A binder at this site on a GNAT-family acetyltransferase from Pseudomonadota had to meet two kinds of chemistry at once. Methionine-rich helices presented a largely nonpolar surface, while the neighboring strands mixed aromatic rings with acidic and basic side chains. Variants of a nanobody were compared at this site, each differing by one swap from the best design so far, the current lead. All structures and effects on binding came from calculation rather than experiment.

Target sequence: MLQRTPLATEAMYLMMRRVFADMGYRRYEWKCDALNAPSRAAATRLGFQFEGIFRQALVYKGRNRDTAWFSIIDAEWPALQTAFEKWLAPENFDKDGQQIRRLADFR

Starting nanobody: EVQLVESGGGLVQPGGSLRLSCAASGFTFSDYSMSWVRQAPGKGLEWIGTIFVGGAVLYNPSLKSLVTISRDNSKNTLYLQMNSLRAEDTATYYCAATPASTISFSPHDLDYWGQGTTVTVSS

Numbering is sequential along each chain and follows no antibody scheme. In the starting design, which served as the first lead, CDR2 rested on the target's helices. CDR3 paired its backbone with the strand carrying target E29 and K31, and extended to target Y60 and R65.

Swapping A to F at position 100, in CDR3, reduced predicted binding. The alanine had only grazed target V19, M23, Y25 and Y28, and the variant could not be placed reliably on the target. The space there was probably too shallow for an aromatic ring.

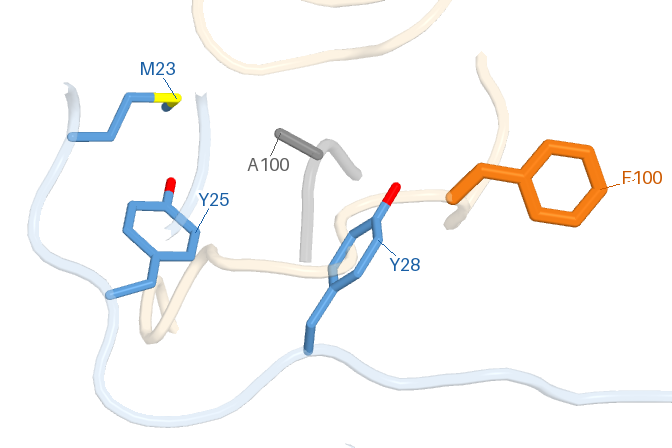
A to F at position 100, overlaid on the lead's pose, with the old side chain gray, the new one orange and target M23, Y25 and Y28 blue. Each close-up shows one of several predicted models, with close polar atoms joined by dashes; the text follows the consensus of the predictions, so the two can differ.

The variant with F to Q at position 52, in CDR2, ranked worse. The phenylalanine had lain against target M15, whereas glutamine gave no dependable binding geometry. Aromatic rings pair well with methionine's polarizable sulfur, and a polar amide was likely a poor substitute.

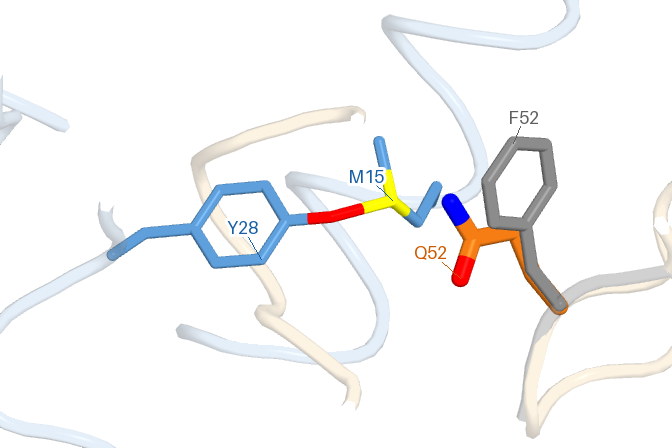
F to Q at position 52, overlaid on the lead's pose beside target M15 and Y28.

With I to L at position 103, in CDR3, predicted binding was essentially unchanged. Both isomers nestled among target M12, M15, Y28, W30 and F48, and both made backbone hydrogen bonds with target E29 and K31. This hydrophobic pocket apparently accepted either branching pattern. The starting design remained the current lead.

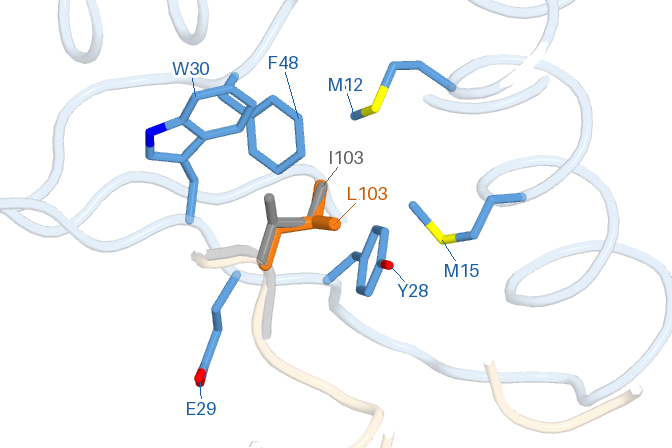
I to L at position 103, among target M12, M15, Y28, E29, W30 and F48.

Changing S to N at position 101, in CDR3, increased predicted affinity. Asparagine kept serine's contact with target Y25 and its backbone pairing with target E29. It also reached target Y28 and hydrogen-bonded to the backbone of target R27. These gains from the longer polar side chain seemed to outweigh the loss of packing between binder T102 and target E29, and the variant became the current lead.

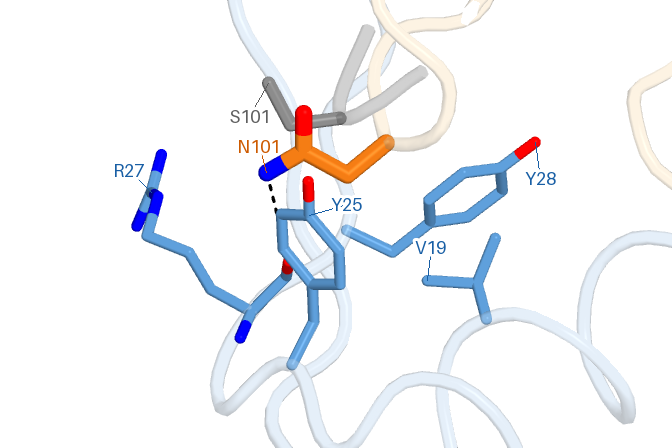
S to N at position 101, with target V19, Y25, R27 and Y28.

The swap of D to Q at position 109, in CDR3, was computed to be strongly unfavorable. Aspartate had formed a salt bridge with target R65 while engaging target K31 through packing and a backbone hydrogen bond. The longer, neutral glutamine yielded no credible complex, suggesting that these basic neighbors favored a compact anion.

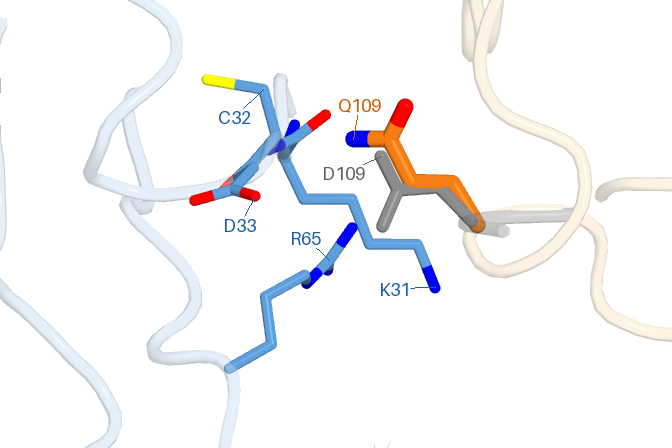
D to Q at position 109, overlaid on the lead's pose near target K31, C32, D33 and R65.

Predicted affinity decreased sharply with N to G at position 101. Glycine had no side chain to reproduce asparagine's contacts with target Y25, R27 and Y28, and the binding mode became uncertain. Its flexibility may also have loosened the backbone pairing with target E29.

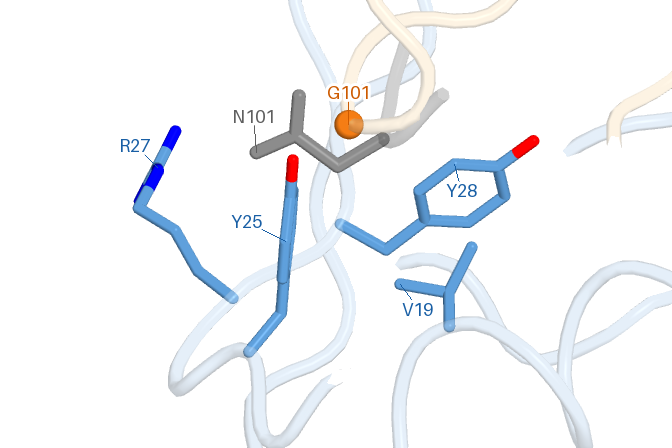
N to G at position 101, with target V19, Y25, R27 and Y28.

The variant carrying A to M at position 100 ranked far worse. In the current lead, alanine sat against target M23, but no reliable arrangement emerged with methionine. Together with the phenylalanine result, this implied a size limit that even a flexible nonpolar chain could not evade.

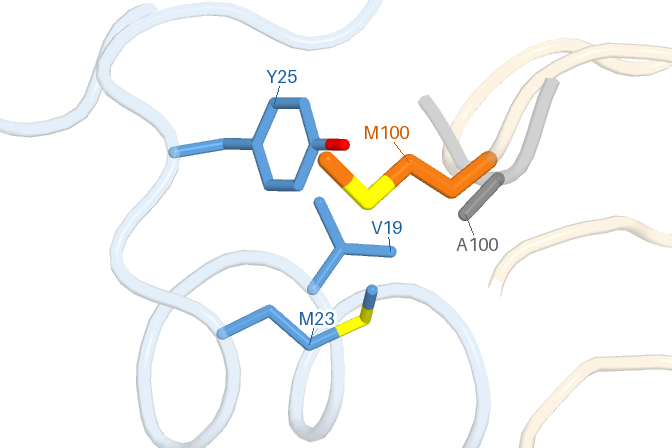
A to M at position 100, overlaid on the lead's pose beside target V19, M23 and Y25.

Swapping D to V at position 109 greatly reduced predicted binding. Valine could not replace the salt bridge to target R65, and the nanobody's placement was left unresolved. A polar and a nonpolar replacement had now both fared badly, pointing to the lost carboxylate as the likely cause.

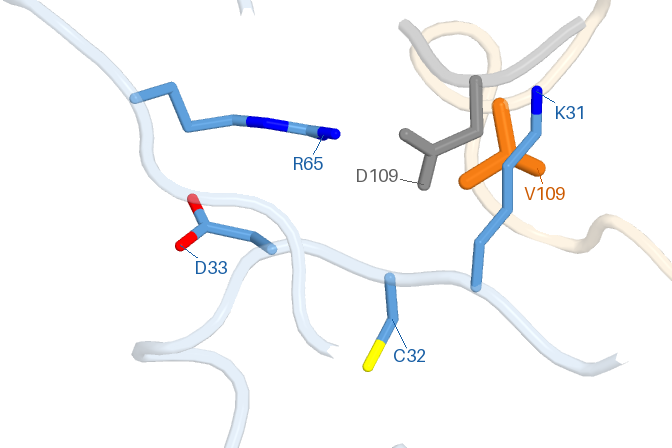
D to V at position 109, overlaid on the lead's pose near target K31, C32, D33 and R65.

A swap of S to R at position 104, in CDR3, was computed to be unfavorable. Arginine retained serine's packing against target K31 and gained a salt bridge with target E29, but it brought a positive charge close to that lysine. Target K31 lost its hydrogen bond to the backbone of binder D109 and its salt bridge with binder D111, while target E29 lost its hydrogen bond to binder T102. The new ion pair apparently did not repay the disruption around it.

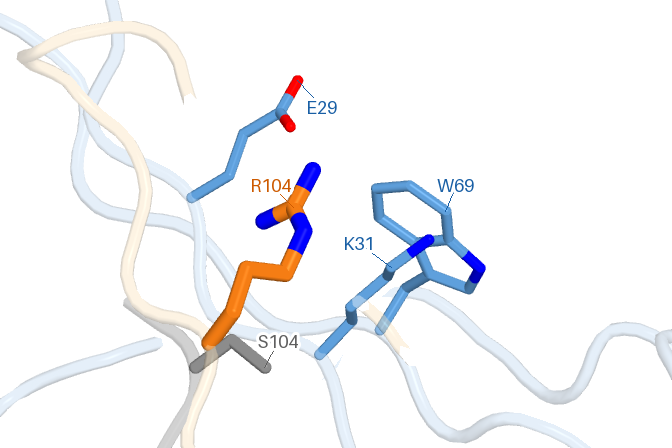
S to R at position 104, with target E29, K31 and W69.

With V to E at position 53, in CDR2, predicted affinity decreased steeply. Valine had leaned on target R18, and although glutamate can pair with arginine, no well-defined complex resulted. The original contact may have been mainly nonpolar, making a carboxylate costly to bury there.

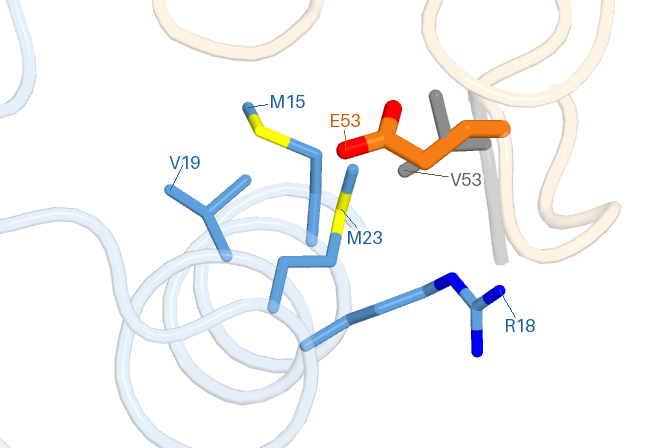
V to E at position 53, overlaid on the lead's pose near target M15, R18, V19 and M23.

The variant with N to E at position 101 ranked far worse. Asparagine had hydrogen-bonded to the backbone of target R27, whereas glutamate left the nanobody without a convincing fit. Its extra length, its lack of a side-chain donor or its charge near target E29 could each have contributed.

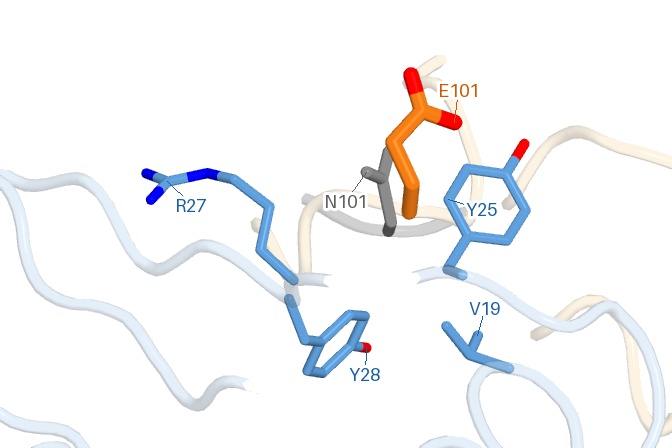
N to E at position 101, overlaid on the lead's pose beside target V19, Y25, R27 and Y28.

Changing F to L at position 105, in CDR3, left predicted binding about the same. In the current lead the ring rested on target L2, which leucine only brushed. That loop contact seemed to contribute little, and phenylalanine was retained.

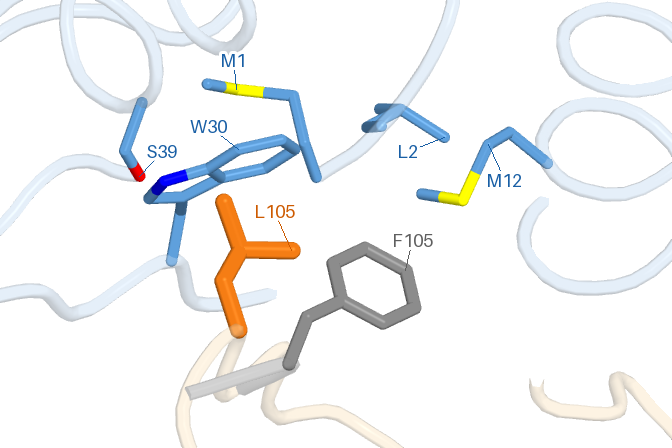
F to L at position 105, with target M1, L2, M12, W30 and S39.

The swap of H to Y at position 108, in CDR3, was computed to be roughly neutral. Tyrosine preserved histidine's packing against target Y60 but not its hydrogen bond, while binder T102 regained packing with target E29. These changes may have balanced, and the swap was not carried forward.

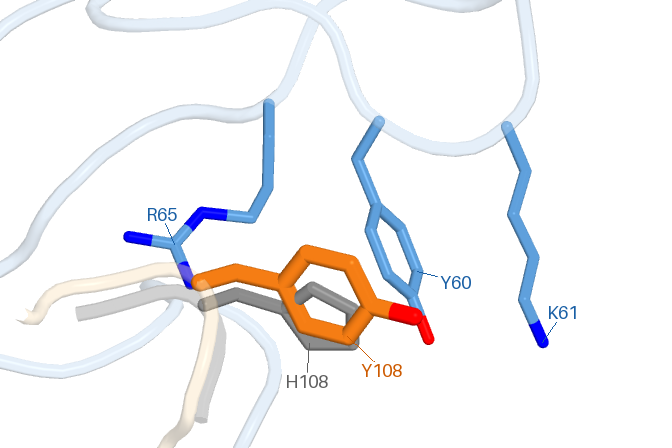
H to Y at position 108, with target Y60, K61 and R65.

Predicted binding was greatly reduced by H to F at position 108. Histidine had both packed and hydrogen-bonded with target Y60, but phenylalanine gave no trustworthy placement. Tyrosine had been tolerated without that bond, so the contacts did not explain the difference, although the position may have needed a polar group.

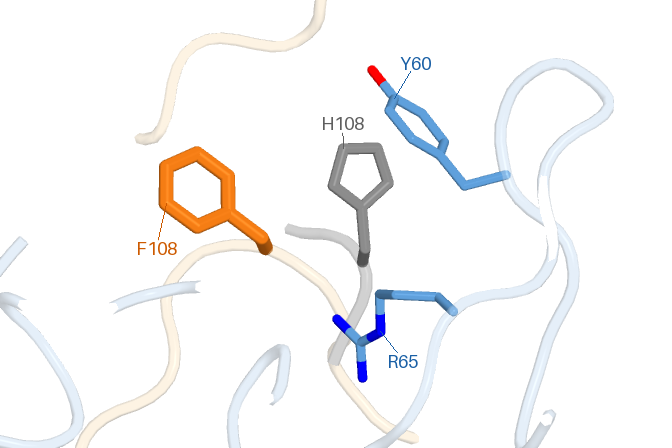
H to F at position 108, overlaid on the lead's pose beside target Y60 and R65.

Swapping S to D at position 106, in CDR3, improved predicted binding. Serine had made no persistent contact, whereas aspartate formed a salt bridge with target R65, and binder F105 settled against target W30. These gains presumably exceeded any repulsion from nearby target D33. The variant, carrying both N101 and D106, became the current lead.

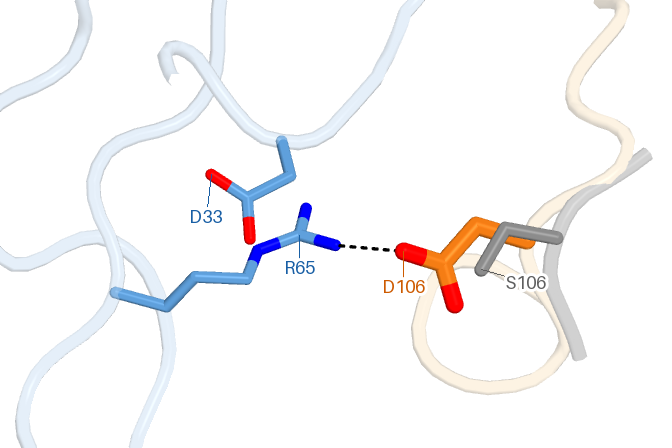
S to D at position 106, with target D33 and R65.

With H to E at position 108, predicted affinity increased greatly. Histidine in the current lead had merely rested on target Y60. Glutamate kept that contact and added packing and a salt bridge with target R65, despite lying near target D33.

The surrounding contacts also shifted. Binder D106 gave up target R65 and its close approach to the charge of target D33, instead touching target C32 and hydrogen-bonding to the D33 backbone. Binder framework residue L45 met target Y60, while binder D111 lost its salt bridge with target K31. The benefit may have come from this rearrangement as well as the new ion pair, and the swap was kept.

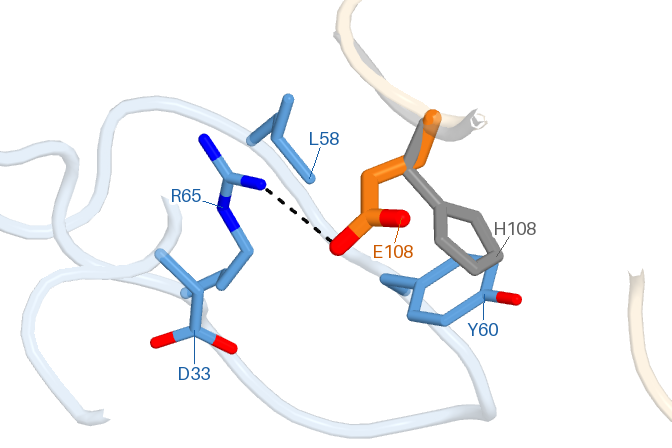
H to E at position 108, with target D33, L58, Y60 and R65.

The best design overall combined S to N at position 101, S to D at position 106 and H to E at position 108. It ranked far better than the start, and its interface was predicted with confidence.

Final nanobody: EVQLVESGGGLVQPGGSLRLSCAASGFTFSDYSMSWVRQAPGKGLEWIGTIFVGGAVLYNPSLKSLVTISRDNSKNTLYLQMNSLRAEDTATYYCAATPANTISFDPEDLDYWGQGTTVTVSS

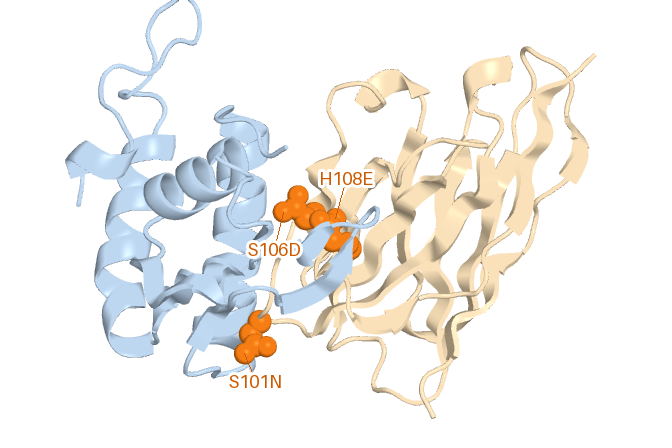
The final complex, with the target pale blue, the binder pale orange and the side chains that differ from the start as orange spheres.

On the target's nonpolar face, the predictions favored an aromatic ring at binder position 52 against target M12 and M15, valine at 53 and a small alanine at 100. Isoleucine or leucine at binder 103 filled the pocket by target Y28 and W30, with the CDR3 backbone paired to the strand and asparagine at 101 reaching the backbone of target R27. On the charged face, they favored binder carboxylates: E108 and D109 for target R65, and D106 for hydrogen bonds to target D33 and N36. They disfavored added bulk at binder position 100, glutamine at 52, glutamate at 53 or 101, glycine at 101, arginine at 104, phenylalanine at 108 and loss of the acid at 109. Among the swaps tried, added negative charge was predicted to help only in the region around target R65.